# A minibinder interface with a secreted protein from Mycobacteriaceae

The starting design is a helical minibinder of 69 residues that rests its first two helices, and the loop between them, against its target, a secreted protein from Mycobacteriaceae. All structures, and all gains, losses and ties in binding, are computed rather than measured.

Target sequence: MRIAIVTLVMWLGLTAAPPATADPGPTPMDPSSAEGAAVLAPAVADAAAQLGKPIRLDVRSLKAADGWAFLWSAMQEPDGSPVDYTGTPFAEAAANGVLSKKYVALLHQDDQGWSLVDKRVGPSDIAWAGWSAHYGAPAAIFDIPVY

Starting binder sequence: LRKALKYLLKALVTGRGPFSREEVIERIYVVLRRMLGSDPDADRIVDIVRRLLRNGESRRIIEEVEKRV

Here is the predicted structure of the unmutated complex.
Amino acid sequence: MRIAIVTLVMWLGLTAAPPATADPGPTPMDPSSAEGAAVLAPAVADAAAQLGKPIRLDVRSLKAADGWAFLWSAMQEPDGSPVDYTGTPFAEAAANGVLSKKYVALLHQDDQGWSLVDKRVGPSDIAWAGWSAHYGAPAAIFDIPVY
Amino acid sequence: LRKALKYLLKALVTGRGPFSREEVIERIYVVLRRMLGSDPDADRIVDIVRRLLRNGESRRIIEEVEKRV
């Protein structure tokens, strides 16, 4: 019965450890999955409409929880090169150093599907910092890599 | 940073450009915060911009920014 006692003690010791690493956080959403594509479709359409041309989104983070999703991406030309603001409504802003080449979006799921709730073309590093409090979205979906 | 601030203040006053008024203001505050660590006049510039925004003196804001650039 030594194995049973040791197993029970180790199991109890494991449960006594801080559970923060074992608790479910936001689930990364695969951009190529059916649900990921449904989330991305409104975002891609918005980015293209705002710039007035076809845009690809290079997904850097897509995290979802509680029917909310946060997209952090780099905008690309259809050939995969970094977005060019020339000839877009953003050209003057870009020339004045106002814009990054990123695109961020907050999406919410209801019985009609995923809808775009907020977005930024060319955001600053922390443009979404107030979105969790303002929309009531889970803070964890906004936790992106800083590398 | 001063170039970006000048653009954003002009966009705020004229209402022109691709940003809503709320987004223009958001970006102004981001630029001002970055200037506080890198521009020797940042404290003065921040105070001027905040006062003029509170008072709604849009023409004066443009004039003050033009003098600083």

Binder Y7, L8, P18 and F19 cover a largely nonpolar target patch running from P89 to L99, while binder K3 and A4 hydrogen-bond to the backbone of target A95 and N96, respectively. On helix 2, binder R27 hydrogen-bonds to the backbone of target V98, V121 and G122, flanked by salt bridges from binder E26 to target R120 and from binder R34 to target D125. Every mutation is in the binder, and each variant is made from the running best, initially the starting design.

## The rim of the interface

The first variant combines K3->L, A4->Y and R34->L, at residues that meet target A95, N96 and D125. Its predicted affinity for the target is far lower than that of the running best. No reliable bound arrangement emerges. Lost polar contacts and crowding at position 4, where the backbones meet, are both plausible causes.

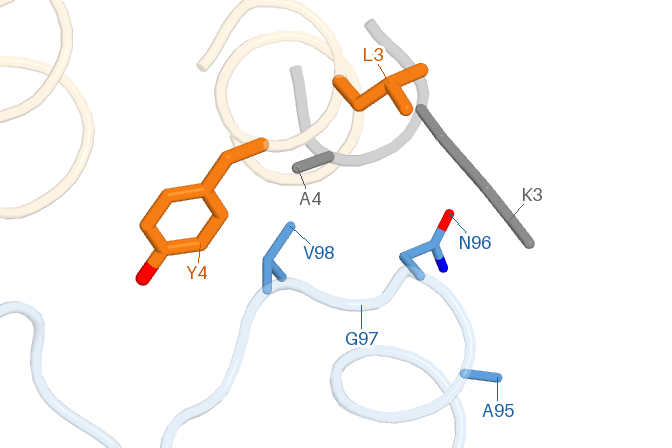
Binder A4->Y and K3->L beside target A95, N96, G97 and V98, with old side chains gray, new ones orange and target residues blue. Here and below, any dashes link polar atoms that lie close in one sampled model; a bond that most other predictions lack is treated as absent in the text.

P18->S and E26->R alter the proline lying against target P89 and F90 and the glutamate paired with target R120. One would expect this variant to bind far more weakly than the running best. Its placement is uncertain, but arginine probably repels target R120, and serine offers less nonpolar surface than proline.

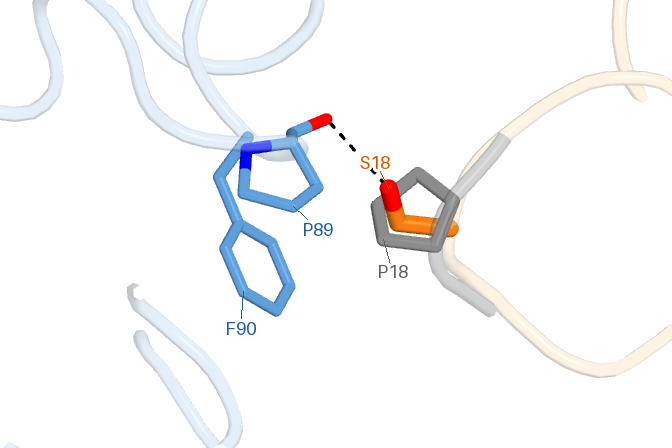
Binder P18->S beside target P89 and F90.

K3->W and E23->Y put aromatic rings in place of the lysine at target A95 and N96 and the glutamate against target R120. In predicted binding, a large advantage goes to the running best. The variant finds no dependable position on the target, so poor tolerance of bulk at either site is only an inference.

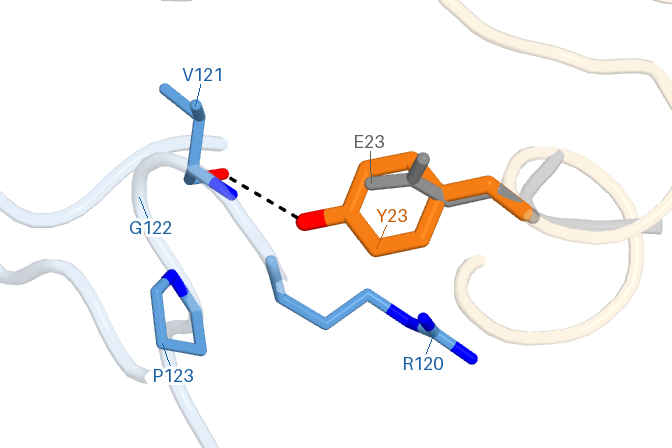
Binder E23->Y beside target R120, V121, G122 and P123.

## Helix 2 and the surfaces around it

R27->P and V30->L replace the arginine bonded to the target backbone and the valine against target S124. Modelled affinity is lower than for the running best. L30 reaches target I126, but P27 makes no lasting contact and binder F19 loses target V98. Proline cannot supply arginine's hydrogen bonds and may also distort the helix.

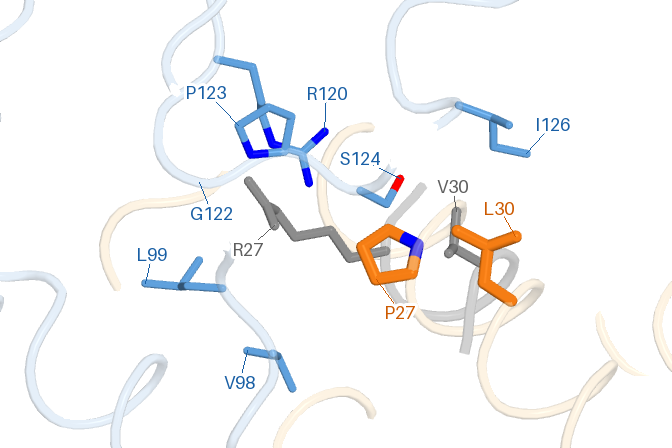
Binder R27->P and V30->L with target V98, L99, R120, G122, P123, S124 and I126.

V30->A shortens the side chain next to target S124, and E57->K reverses a loop charge outside the interface. This variant is expected to bind more tightly than the running best, and both mutations are carried forward. A30 now lies against target I126, while K57 stays clear of the target. A smaller residue may let helix 2 settle more comfortably, although the charge change could also contribute.

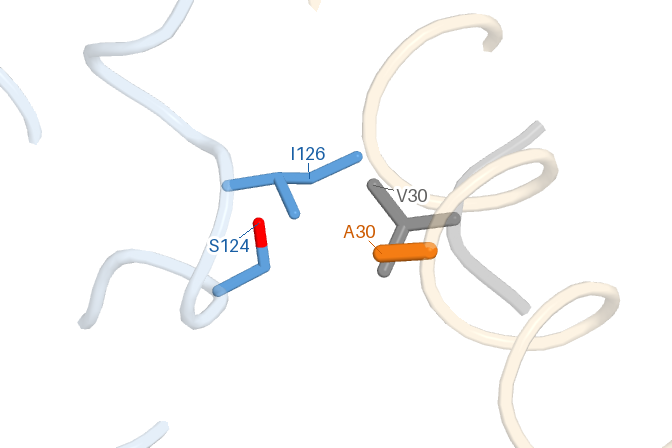
Binder V30->A beside target S124 and I126.

K10->R in helix 1 and D43->A in helix 3 change residues that make no sustained contact with the target. The predicted comparison is roughly a tie, and the running best is retained. Neither new side chain engages the target, consistent with the neutral result.

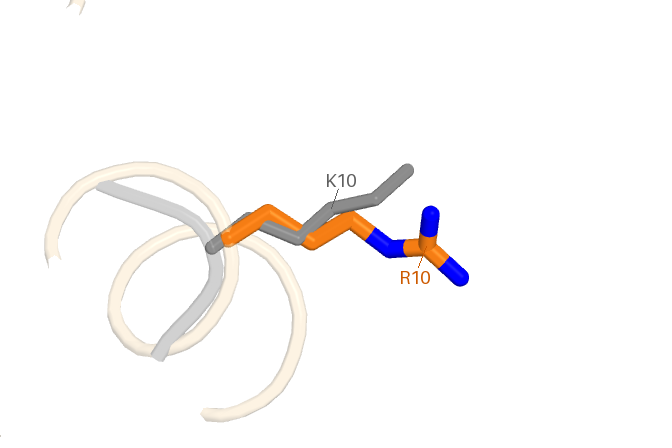
Binder K10->R, with no target residue near enough to draw.

A4->E and R27->Q change the alanine beside target N96 and V98 and the arginine bonded to target V98, V121 and G122. Computed affinity is lower than for the running best. E4 touches target G97 and V98 without the backbone bond to N96, and Q27 only grazes V98. New salt bridges, from binder E23 to target R120 and binder R33 to target D125, apparently fail to make up for the lost hydrogen bonds.

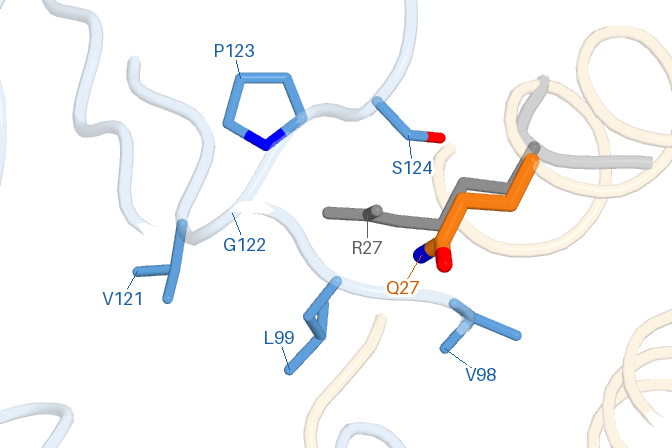
Binder R27->Q with target V98, L99 and V121 through S124.

K6->L, K10->R and L36->K alter positions on helices 1 and 2 that do not regularly touch the target. One would expect tighter binding than with the running best, and all three are carried forward. The new residues also remain off the interface. Elsewhere, binder R33 gains a salt bridge to target D125, while binder K3 and Y29 loosen from target N96 and I126. The effect is presumably indirect and cannot be assigned to one mutation.

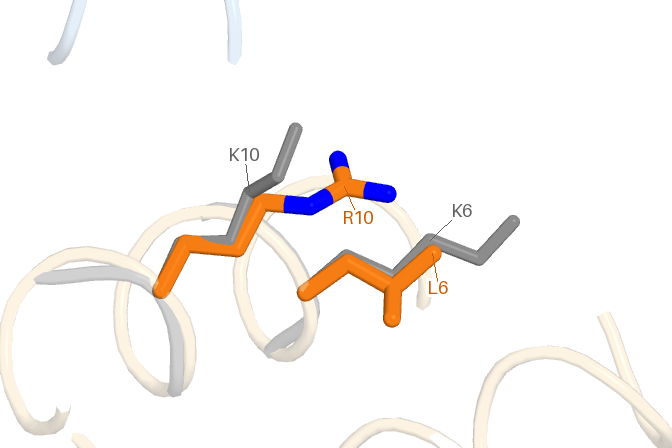
Binder K6->L and K10->R, with no target residue within drawing range.

## Around target V98 and the R120 to A127 segment

L8->N and R27->Y replace the leucine on target V98 and the backbone-binding arginine. The predicted advantage lies heavily with the running best. The binder shifts: N8 loses contact, binder A4 leaves target N96 and V98, and Y27 lies against target R120, I126 and A127 while hydrogen-bonding to S124. Both original residues touch target V98, so replacing them together may release the binder's hold there.

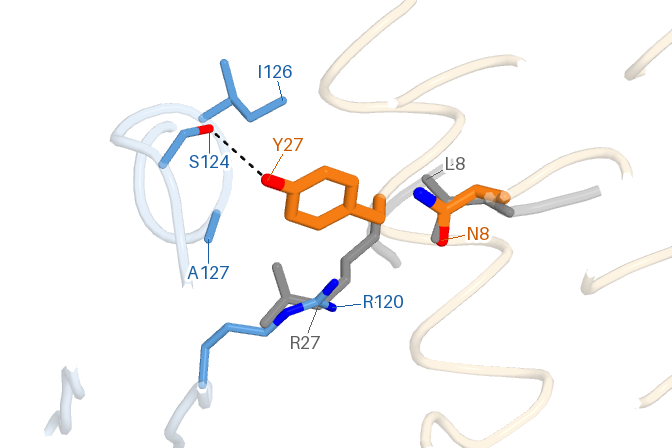
Binder R27->Y and L8->N with target R120, S124, I126 and A127, the old binder superimposed on the new pose.

R27->Y is next paired with R34->F, replacing the arginines that engage the target backbone and target D125. Predicted affinity is far lower than for the running best. Y27 still hydrogen-bonds to target V121 and G122 and fits against V98, L99 and P123, but F34 finds no stable partner. The missing salt bridge, the reduced positive charge or the separation of binder F19 from target V98 could each matter.

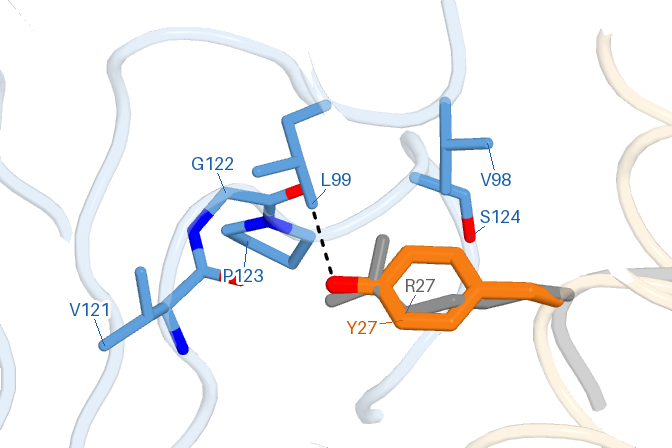
Binder R27->Y with target V98, L99 and V121 through S124.

L8->M, P18->I and E26->V change the contacts with target V98, with F90, and with R120, S124 and A127, respectively. This variant is expected to bind much more weakly than the running best. M8 and I18 keep their partners, although binder F19 loses target F90, and V26 touches only target I126. Removal of the carboxylate at position 26 is a likely contributor, even though binder E23 takes over the salt bridge to target R120.

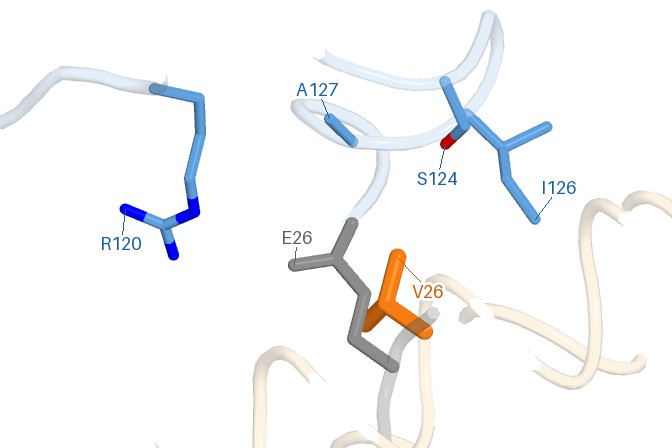
Binder E26->V with target R120, S124, I126 and A127.

K3->N, L8->F and E23->Q affect a glancing contact with target N96 and packing against target V98 and R120. In modelled binding, the running best has the advantage. F8 and Q23 retain those partners, but N3 disengages and binder A4 loses its backbone bond to target N96. One possibility is that the larger ring at position 8 displaces helix 1.

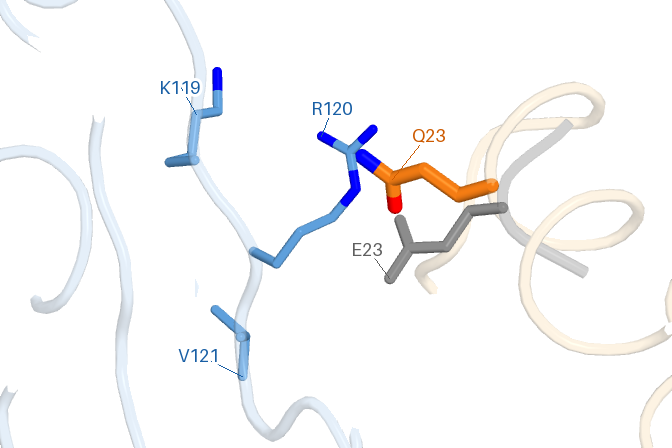
Binder E23->Q beside target K119, R120 and V121.

R16->K and R21->E change residues off the interface, while A30->V restores valine where alanine meets target I126. Predicted affinity is lower than for the running best. V30 touches both S124 and I126 of the target, yet binder A4 loses target N96 and V98. This agrees with a preference for alanine at position 30, though again other mutations accompany the change.

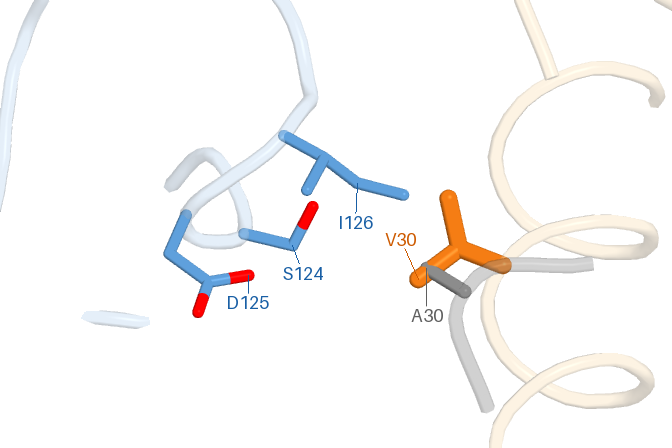
Binder A30->V beside target S124, D125 and I126.

L8->I and R27->Q alter the leucine against target V98 and the arginine reaching the backbone of V98, V121 and G122. One would expect far weaker binding than with the running best. I8 still meets target V98, but binder A4 and F19 no longer do, and Q27 merely brushes target V98 and L99. Glutamine, shorter and uncharged, again seems unable to reproduce arginine's hydrogen bonds.

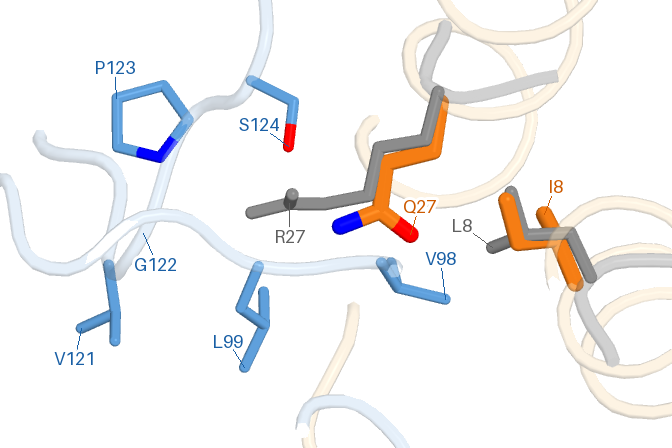
Binder R27->Q and L8->I with target V98, L99 and V121 through S124.

## The aromatic residues and the connecting loop

Y7->R and L8->D introduce charges where tyrosine covers target E92, A93, N96 and V98 and leucine adjoins V98. The prediction favors the running best by a wide margin. The variant cannot be placed with confidence, plausibly because burying charged groups against target A93 and V98 is costly.

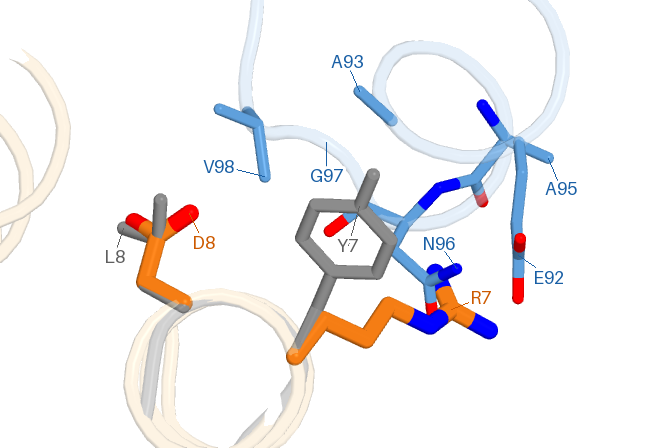
Binder Y7->R and L8->D with target E92, A93 and A95 through V98, the variant superimposed on the earlier design's pose.

E23->Y and Y29->I replace a glutamate against target R120 and a tyrosine that skims target I126. Computed affinity is far lower than for the running best. The binder moves, leaving Y23 with only faint contacts along the target's R120 to A127 segment and I29 with none that persist. Binder R27 gains a salt bridge to target D125 but loses its bond to V98. The ring at position 23 may be too bulky for the original fit.

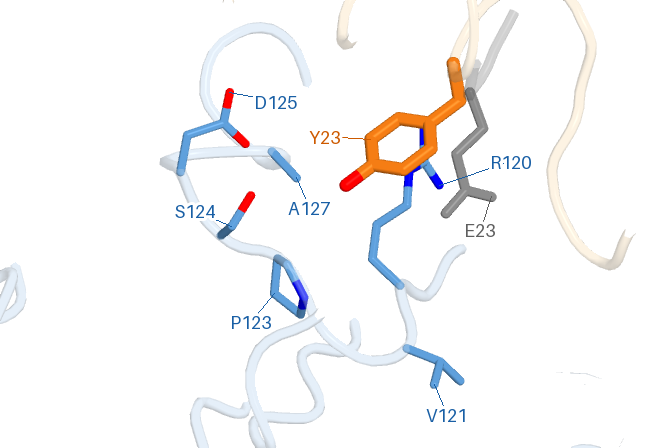
Binder E23->Y with target R120, V121, P123, S124, D125 and A127.

F19->K and E23->Y change the phenylalanine nestled among target F90, A93, V98 and L99 and the glutamate beside target R120. Binding is expected to be much weaker than for the running best. No trustworthy complex is obtained. Lysine probably suits that nonpolar patch poorly, but E23->Y also appears in other heavy losses and may share the blame.

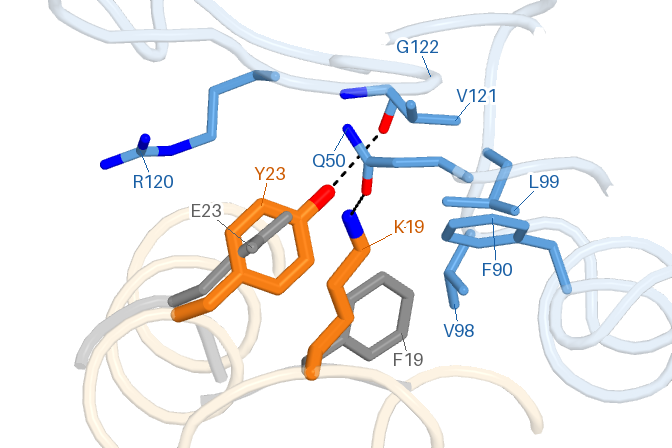
Binder F19->K and E23->Y with target Q50, F90, V98, L99 and R120 through G122.

A4->I and P18->R enlarge the alanine at target N96 and V98 and the proline on target F90. The running best holds a large predicted advantage. The variant's binding geometry is unresolved. A branched residue may obstruct the close backbone approach at position 4, and losing proline may loosen the loop.

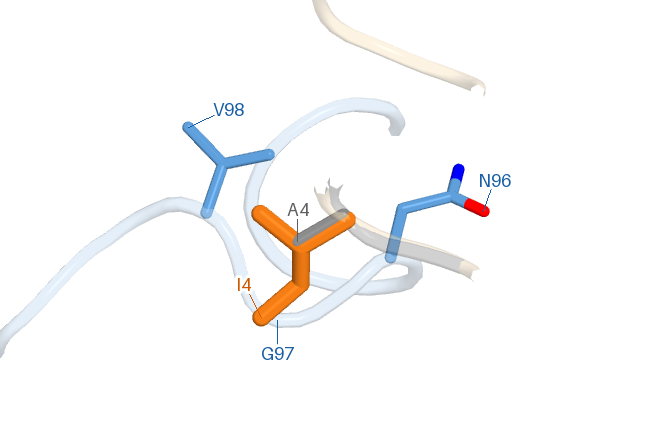
Binder A4->I with target N96, G97 and V98, the variant superimposed on the earlier design's pose.

R16->K in the loop and P40->E in helix 3 change residues with no persistent target contact. Predicted affinity is higher than for the running best, and both mutations are kept. Neither new residue engages the target. Binder K3 and Y29 regain target N96 and I126, while binder R27 loses its bond to target V98 and binder R33 its salt bridge to D125. These exchanges do not readily explain the gain, though replacing proline might steady helix 3.

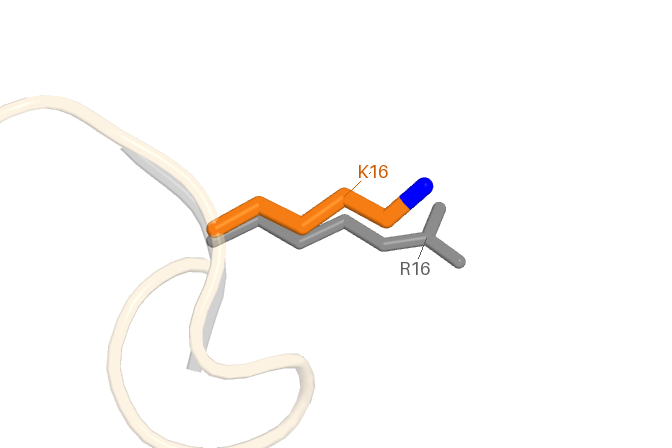
Binder R16->K, with no target residue close enough to show.

## The interface as a whole

This last variant is the best overall and is predicted to bind far better than the starting design. It carries K6->L, K10->R, R16->K, V30->A, L36->K, P40->E and E57->K. Of these positions, only 30 contacts the target.

Final binder sequence: LRKALLYLLRALVTGKGPFSREEVIERIYAVLRRMKGSDEDADRIVDIVRRLLRNGKSRRIIEEVEKRV

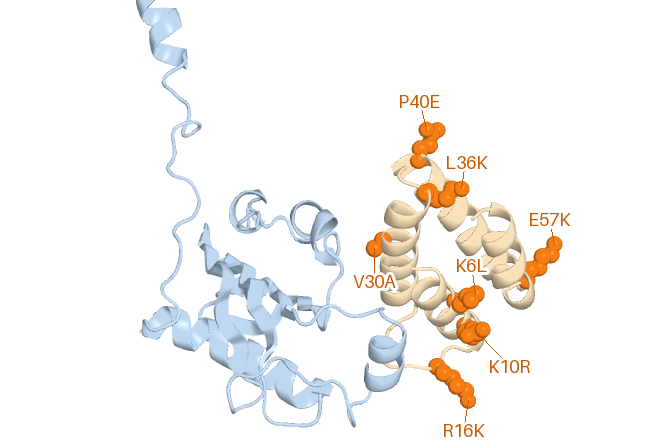
The final complex, with the target pale blue, the binder pale orange and side chains that differ from the start as orange spheres.

Against the target's P89 to L99 patch, the predictions favor aromatic residues at binder positions 7 and 19, leucine at 8 and proline at 18, with a small residue at 4 so that the backbone can hydrogen-bond to target N96. On helix 2, they favor arginine at 27 for the backbone of target V121 and G122, glutamates at 23 and 26 beside target R120, and alanine at 30, which joins binder Y29 and R33 around target I126. The salt bridge from binder R34 to target D125 is not among the final contacts, although both variants with a nonpolar residue there fare badly.

The predictions disfavor variants that put charges on the nonpolar patch, add bulk at binder positions 4 or 23, remove the acid at 26 or replace R27. Because the mutations always come in combination, these preferences are inferred from recurring patterns. Every predicted gain leaves the main contact residues intact and includes changes outside the interface.